Designing a minibinder for a polymerase beta nucleotidyltransferase domain

The site on this Bacteroidales protein, which contains a polymerase beta nucleotidyltransferase domain, poses a problem of mixed chemistry. One helix presents hydrophobic side chains right beside amides and carboxylates. A binder has to cover the former without stripping water from the latter and leaving them unpaired.

The target sequence: MYGLSDTVITDICSVFRSFPNIDKVLIFGSRAKGTYSEGSDIDLAAVGENITFNQLMDINIQIEDLGLLYKVDVVDYNKNVGTPIGEHIDRVGLLFYEKQ

The starting binder, 85 residues long: SKEDFRLTEDQLRETPTGLENIIAELKRLKAKNKDDEAIKKLIAEAKELLRLIREGKIKAYDIYVRLYDIRRQLYHIKKRIKAEQ

Modelled complex:
Amino acid sequence: MYGLSDTVITDICSVFRSFPNIDKVLIFGSRAKGTYSEGSDIDLAAVGENITFNQLMDINIQIEDLGLLYKVDVVDYNKNVGTPIGEHIDRVGLLFYEKQ
Amino acid sequence: SKEDFRLTEDQLRETPTGLENIIAELKRLKAKNKDDEAIKKLIAEAKELLRLIREGKIKAYDIYVRLYDIRRQLYHIKKRIKAEQ
Repeated sequence: MYGLSDTVITDICSVFRSFPNIDKVLIFGSRAKGTYSEGSDIDLAAVGENITFNQLMDINIQIEDLGLLYKVDVVDYNKNVGTPIGEHIDRVGLLFYEKQ
Repeated sequence: SKEDFRLTEDQLRETPTGLENIIAELKRLKAKNKDDEAIKKLIAEAKELLRLIREGKIKAYDIYVRLYDIRRQLYHIKKRIKAEQ
């Protein structure tokens, strides 16, 4: 799944689960396109209402604390709509996490 | 680059309030952990950053770097205290 083990995916999703205003997370970049190498970054876009600057920092801090072998970058989707990154996410983004 | 880094107006508006909230939380933790030097040090760091922002003596990239580090330290302090319970 995007070249990632189920454990890696489950651990990252558990971080997002602790933020109830995040409705879903999309994966984009090389792992969504299928052009990744083994060490490629994990590029994630969080979709939700009123995602704050502080929440994004906390999400990235908690993912960093998982001790993964990957660089994980989480951006706010709504703040990137209409930018080159937002257009890329719209084109290739795949569901990574959805709030139950 | 670092020189091109900019906080949005929303991020700038939220930063002093966010730091005040961090300081309040740290003071609550300090009351329950009187001899914890990491809590005392982090209160001082958060107050200094807040002072620099209010005086206009710090640039946006350095605000971000220091705020991220403060939040990272707070996360680890809370995790450590929880593990000691």

Every structure and outcome here comes from computer prediction, and none has been measured in the laboratory.

At the start, the binder's third helix lies against the target's F53, M57 and I61 and their polar neighbors, while the binder's L7 and Q11 also reach F53. Each design is made from the best so far, the incumbent, and compared with it. All substitutions are in the binder.

1. In helix 3, take R to L at position 71 and Y to L at position 75. R71 lies against target N54 and M57 and forms a salt bridge with D58; Y75 covers target I61, Q62 and D65 and hydrogen bonds to D65. Is the predicted binder better, worse or equivalent? Far worse, and no reliable bound arrangement emerges. Leucine can pair with neither aspartate, a plausible cause, though the two substitutions cannot be judged separately.

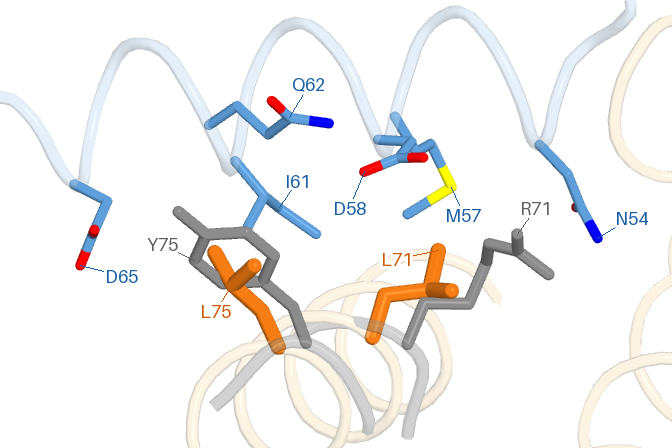
R to L at position 71 and Y to L at position 75 beside target N54, M57, D58, I61, Q62 and D65, with old side chains gray, new ones orange and target residues blue. Each close-up shows one of several predicted models, with close polar atoms joined by dashes; some don't hold up in repeat predictions, and the text doesn't count them.

2. L42, in helix 2, has no lasting contact with the target. With L to A at position 42, would the binder be expected to hold on more firmly? No, about as firmly as before. Alanine makes no contact either, and the fold apparently tolerates the smaller side chain. The starting design remains the incumbent.

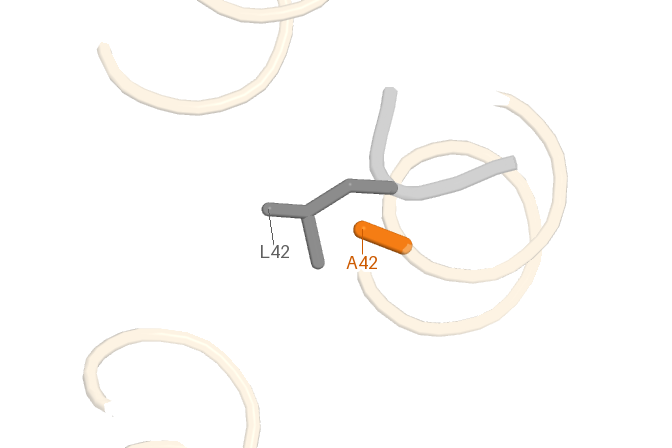
L to A at position 42, with no target residue near enough to draw.

3. L67, in helix 3, rests on target M57. Is predicted binding diminished by L to N at position 67? No; it is enhanced, and this design becomes the incumbent. N67 still touches M57 and adds a hydrogen bond to target N54. The binder's E14, in helix 1, now also meets target F53 and hydrogen bonds to the backbone of F53 and N54. An amide probably suits this polar border better than leucine and may help helix 1 settle alongside.

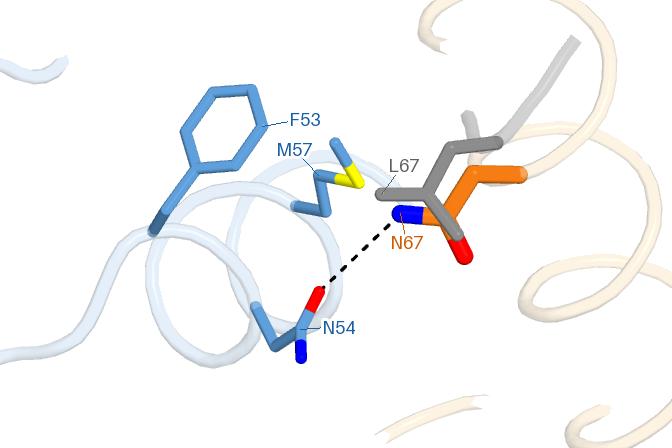
L to N at position 67, with target F53, N54 and M57.

4. Consider E to A at position 14 with R to M at position 71. E14 touches target T52 and F53 and hydrogen bonds to the F53 and N54 backbone and the N54 side chain; R71 pairs with target D58. Is the predicted binder better, worse or equivalent? Far worse. A14 loses steady contact, and M71 lies against N54, M57 and D58 without a salt bridge. Either loss of polar pairing could be responsible.

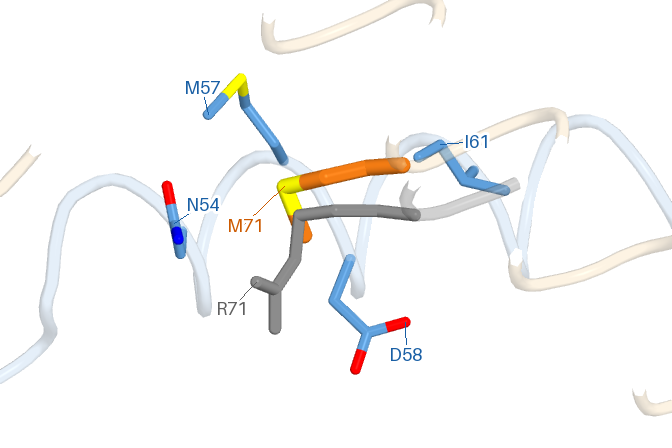
R to M at position 71, with target N54, M57, D58 and I61.

5. N33 sits in a binder loop and does not steadily touch the target. Would N to H at position 33 give a firmer predicted hold? No, it is about as firm as before. H33 is likewise out of contact, so this looks like an exchange of one polar residue for another away from the interface. It is not kept.

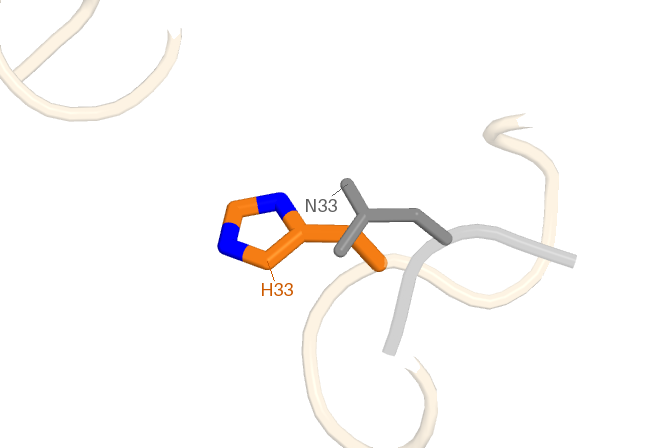
N to H at position 33, with no target residue in drawing range.

6. Neither P16, in helix 1, nor K34, in a loop, has a stable target contact. Is predicted binding diminished by P to L at position 16 with K to S at position 34? No; it is greatly enhanced, and both pass into the new incumbent. The new residues are also out of contact, but the backbone of binder E14 gains a hydrogen bond to target N54, and binder Y68 gains one to target N60. Proline lacks the backbone NH that helices use, so removing it may steady the turn carrying E14. That is an inference, since neither substitution is tested alone.

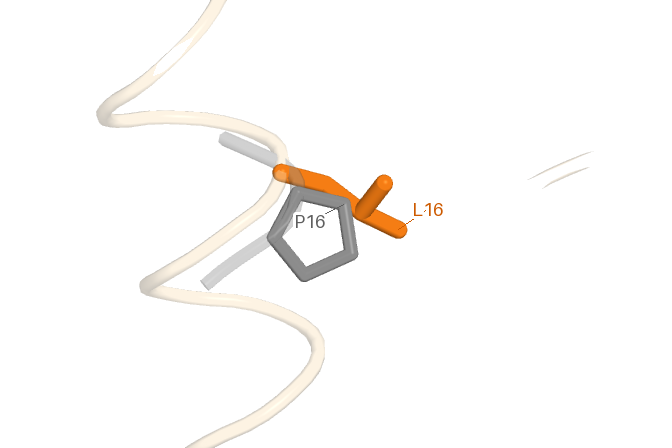
P to L at position 16, with no target residue close enough to show.

7. Take E to R at position 14 with N to D at position 67. E14 makes a network of hydrogen bonds with target T52, F53 and N54, and N67 bonds to N54. Is the predicted binder better, worse or equivalent? Far worse, with no dependable placement on the target. Backbone NH groups at the start of a helix favor an acceptor such as glutamate, and arginine's side chain is a donor. D67 also brings a charge toward an acidic surface, so either could be at fault.

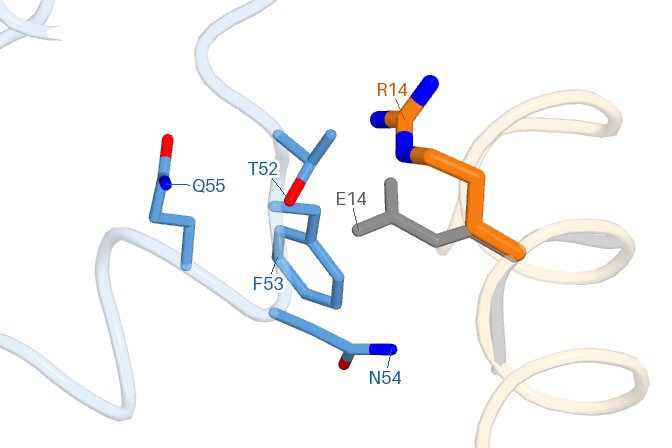
E to R at position 14, laid onto the earlier design's pose, with target T52, F53, N54 and Q55.

8. Y64, in helix 3, covers target F53 and M57, and R71 pairs with target D58. With Y to R at position 64 and R to M at position 71, would the modelled hold be firmer? No, much less firm. R64 reaches only F53, M71 touches N54 and M57 but has no salt bridge, and binder N67 loses its bond to N54. Poorer hydrophobic cover and the lost charge pair may both contribute.

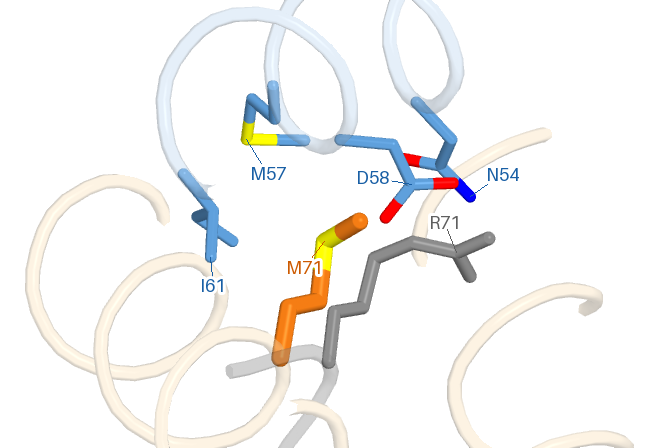
R to M at position 71, shown against target N54, M57, D58 and I61.

9. E14 bonds to target T52, F53 and N54, while Y68, in helix 3, lies over target M57 and I61 and bonds to N60. Is predicted binding diminished by E to R at position 14 with Y to V at position 68? Yes, severely, and the binder finds no convincing position. R14 again removes the acceptor, while valine is probably too short to replace the ring and is less at home in a helix. Their shares are unknown.

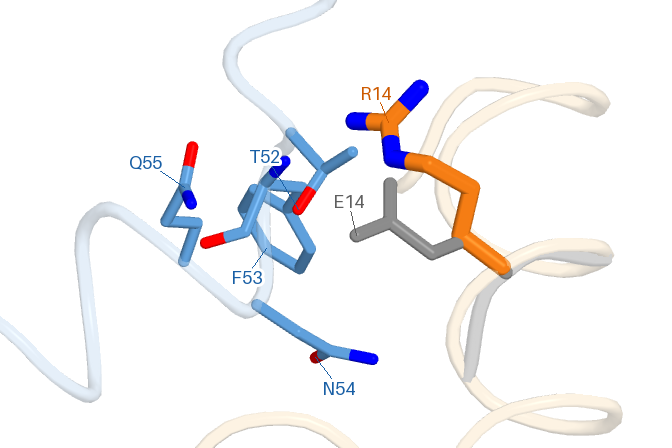
E to R at position 14, superposed on the earlier design's pose, with target T52, F53, N54 and Q55.

10. Consider E to D at position 14 alone, where glutamate touches and hydrogen bonds to target T52, F53 and N54. Is the predicted binder better, worse or equivalent? Equivalent, so E14 stays. The shorter D14 gives up T52 and the packing against F53, but keeps the bonds to the F53 and N54 backbone. This suggests that a carboxylate capping the target helix matters more than side-chain length.

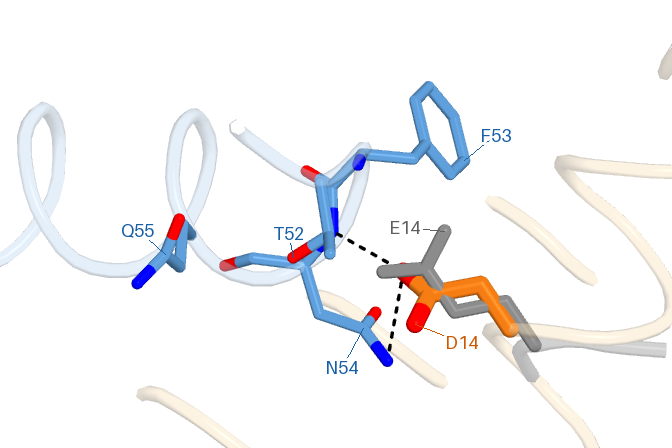
E to D at position 14, with target T52, F53, N54 and Q55.

11. G18, in helix 1, only grazes target N54. Would G to Q at position 18 give a firmer predicted hold? No, a less firm one. Q18 packs against N54, and binder E14 bonds to N54 through its side chain in place of its backbone. Binder Y68 also loses its bond to target N60. The added bulk probably nudges the partners out of their closest fit.

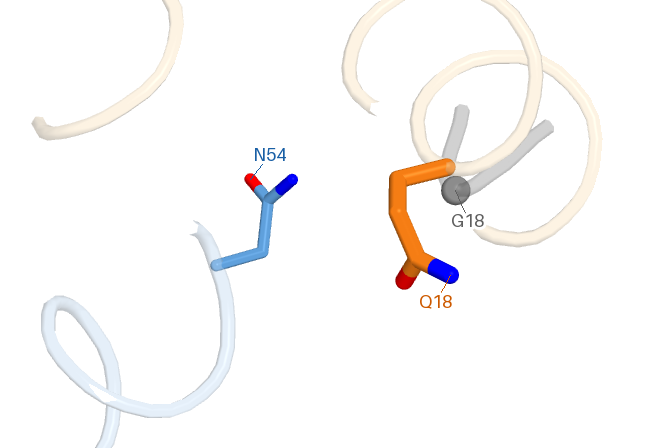
G to Q at position 18, with target N54.

12. H76, in helix 3, makes only glancing contact with target D65 in the incumbent. Is predicted binding diminished by H to L at position 76? No, it is undiminished, though no better, and H76 stays. Leucine brushes D65 just as lightly, so this rim position seems to contribute little.

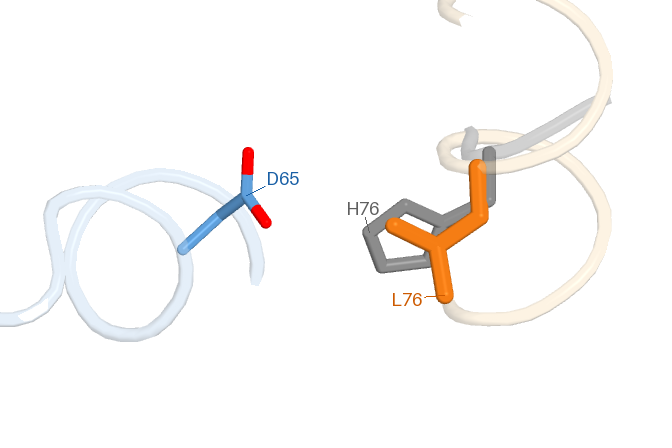
H to L at position 76, with target D65.

13. Take Y to F at position 68, where the ring covers target M57 and I61 and the hydroxyl bonds to target N60. Is the predicted binder better, worse or equivalent? Equivalent, and Y68 is retained. F68 lies against all three residues without the hydrogen bond, so the ring appears to do the useful work.

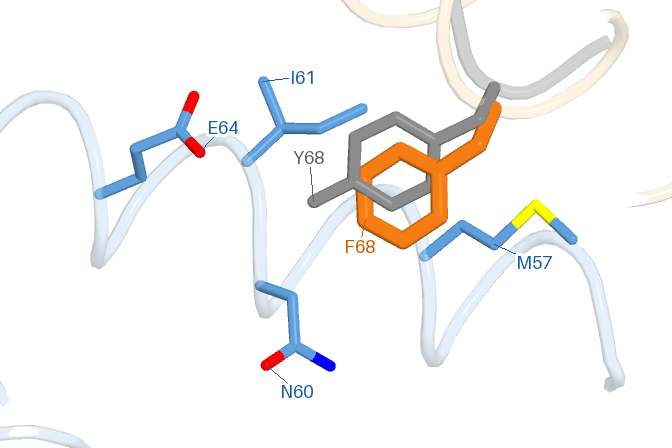
Y to F at position 68, with target M57, N60, I61 and E64.

14. Y68 contacts target M57, N60 and I61, and R71 touches target N54 and M57 while pairing with D58. With Y to F at position 68 and R to Y at position 71, would the binder be expected to hold more firmly? No, far less firmly. F68 packs as in design 13. Y71 keeps the N54 and M57 contacts and bonds to N54, but the salt bridge is gone; binder Y64 also leaves M57, and binder N67 loses its bond to N54. Since F68 alone is neutral, the evidence points to position 71, probably through lost charge and awkward bulk.

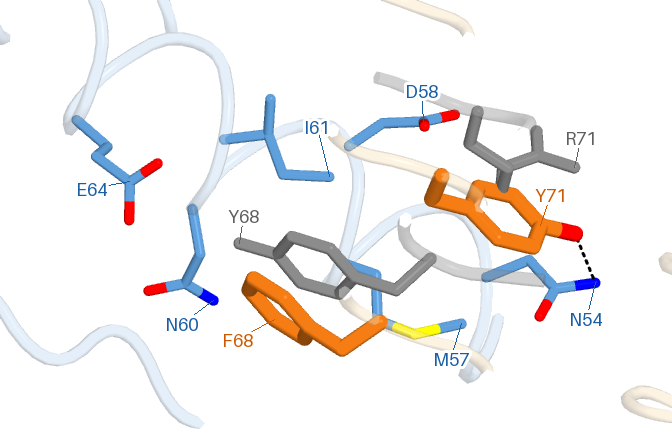
Y to F at position 68 and R to Y at position 71, with target N54, M57, D58, N60, I61 and E64.

15. In helix 3, R71 and K79 form salt bridges with target D58 and D65 respectively. Is predicted binding diminished by R to L at position 71 with K to P at position 79? Yes, greatly. L71 still touches N54 and M57, but both bridges vanish, and binder E14 loses its bond to target T52 and its backbone bond to N54. Proline may also distort the helix, so the missing arginine cannot take all the blame.

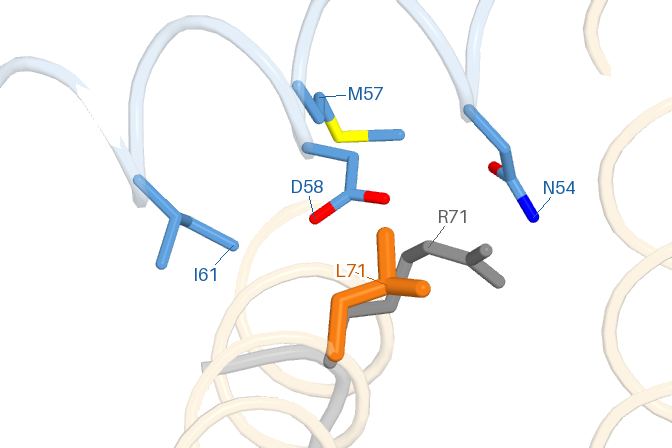
R to L at position 71, with target N54, M57, D58 and I61.

16. Consider R to M at position 72, in helix 3, where arginine leans on target I61 and forms a salt bridge with target E64. Is the predicted binder better, worse or equivalent? Equivalent, and the incumbent stands. M72 keeps the I61 contact without the bridge. This charge pair seems dispensable, perhaps because water competes well for it at the edge of the site.

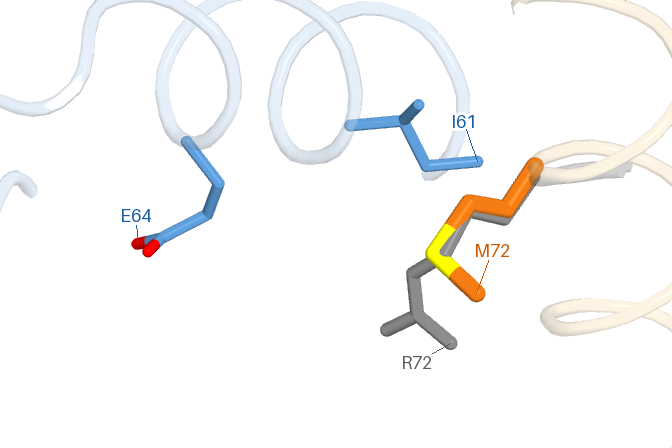
R to M at position 72, with target I61 and E64.

17. L7, in a loop, rests on target F53, and R72 contacts target I61 and E64. Would L to D at position 7 with R to H at position 72 give a firmer predicted hold? No, a much weaker one. D7 leaves F53 and forms a salt bridge with the target's own K79, while H72 keeps only I61. Design 16 tolerates losing the E64 bridge, which makes uncovering F53 the likelier cause, although histidine is not tested alone.

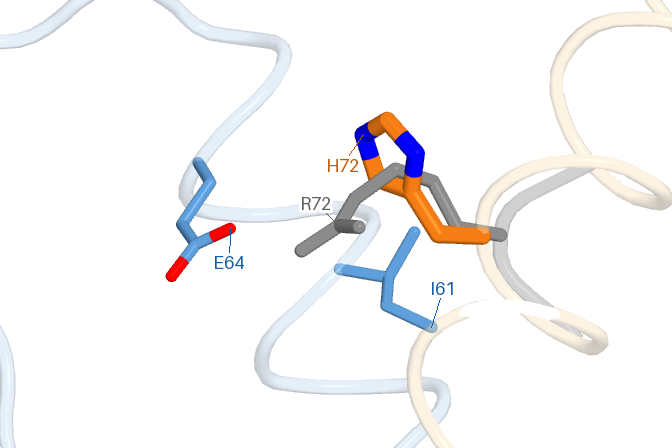
R to H at position 72, with target I61 and E64.

18. The binder's K79 pairs with target D65. Is predicted binding diminished by K to E at position 79? No, it is essentially undiminished, and the incumbent is unchanged. E79 has no steady contact and binder R72 loses its bridge to target E64, but binder H76 gains a hydrogen bond to D65. That bond may compensate, or these peripheral bridges may simply be worth little.

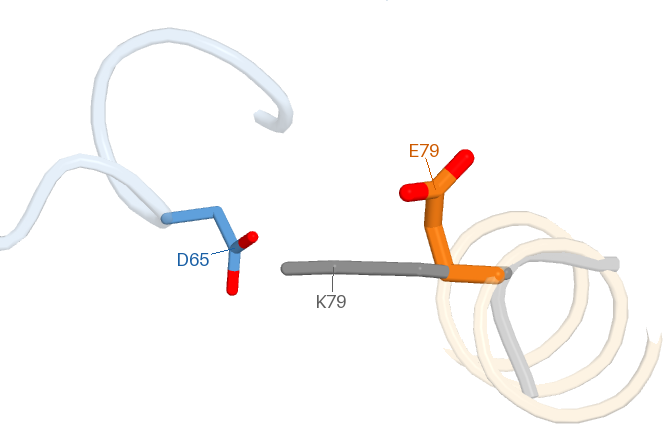
K to E at position 79, with target D65.

19. Take Q to M at position 11 with Y to S at position 75. Q11, in helix 1, touches target F53; Y75 covers target I61, Q62 and D65 and bonds to D65. Is the predicted binder better, worse or equivalent? Worse. M11 keeps the F53 contact, whereas S75 hardly reaches I61 and D65, although binder H76 picks up a bond to D65. Losing the ring's coverage is the more natural explanation, but it is not isolated.

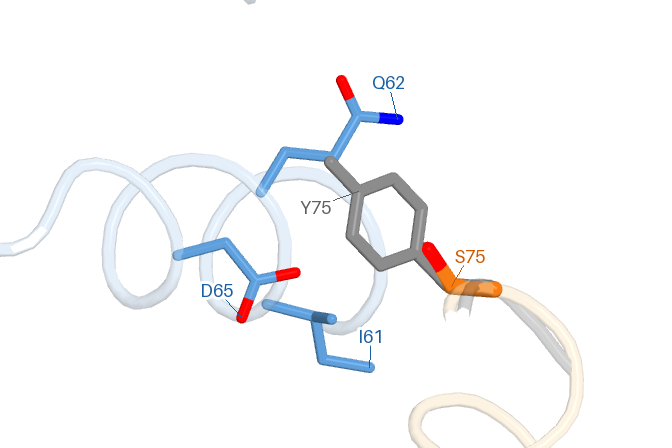
Y to S at position 75, with target I61, Q62 and D65.

The best overall is design 6, predicted to bind far better than the start. It carries L to N at position 67, P to L at position 16 and K to S at position 34.

Its sequence: SKEDFRLTEDQLRETLTGLENIIAELKRLKAKNSDDEAIKKLIAEAKELLRLIREGKIKAYDIYVRNYDIRRQLYHIKKRIKAEQ

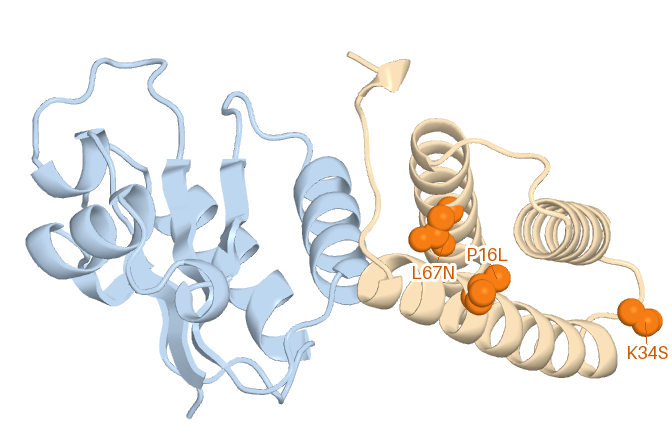
The whole final complex, with the target pale blue, the binder pale orange and the side chains that differ from the start as orange spheres.

The predictions favor a binder that covers the target's F53, M57 and I61 and supplies polar partners beside them. The cover comes from binder L7 and Q11 and the rings at 64, 68 and 75, with phenylalanine as good as tyrosine at 68. The start of the target helix favors a carboxylate at binder position 14, either E or D, and target N54 favors asparagine over leucine at 67. Target D58 appears to want arginine at 71: every design replacing it fares far worse, though each carries a second substitution.

Binder positions 72, 76 and 79 are more forgiving, and the salt bridges to target E64 and D65 look optional. The predictions favor keeping glycine at 18, and leucine at 16 with serine at 34 as a pair. They count against added bulk at 18 and, on the evidence of paired substitutions, against removing the acid at 14 or the positive charge at 71, shrinking the rings, or putting charged residues in place of the hydrophobic cover on F53.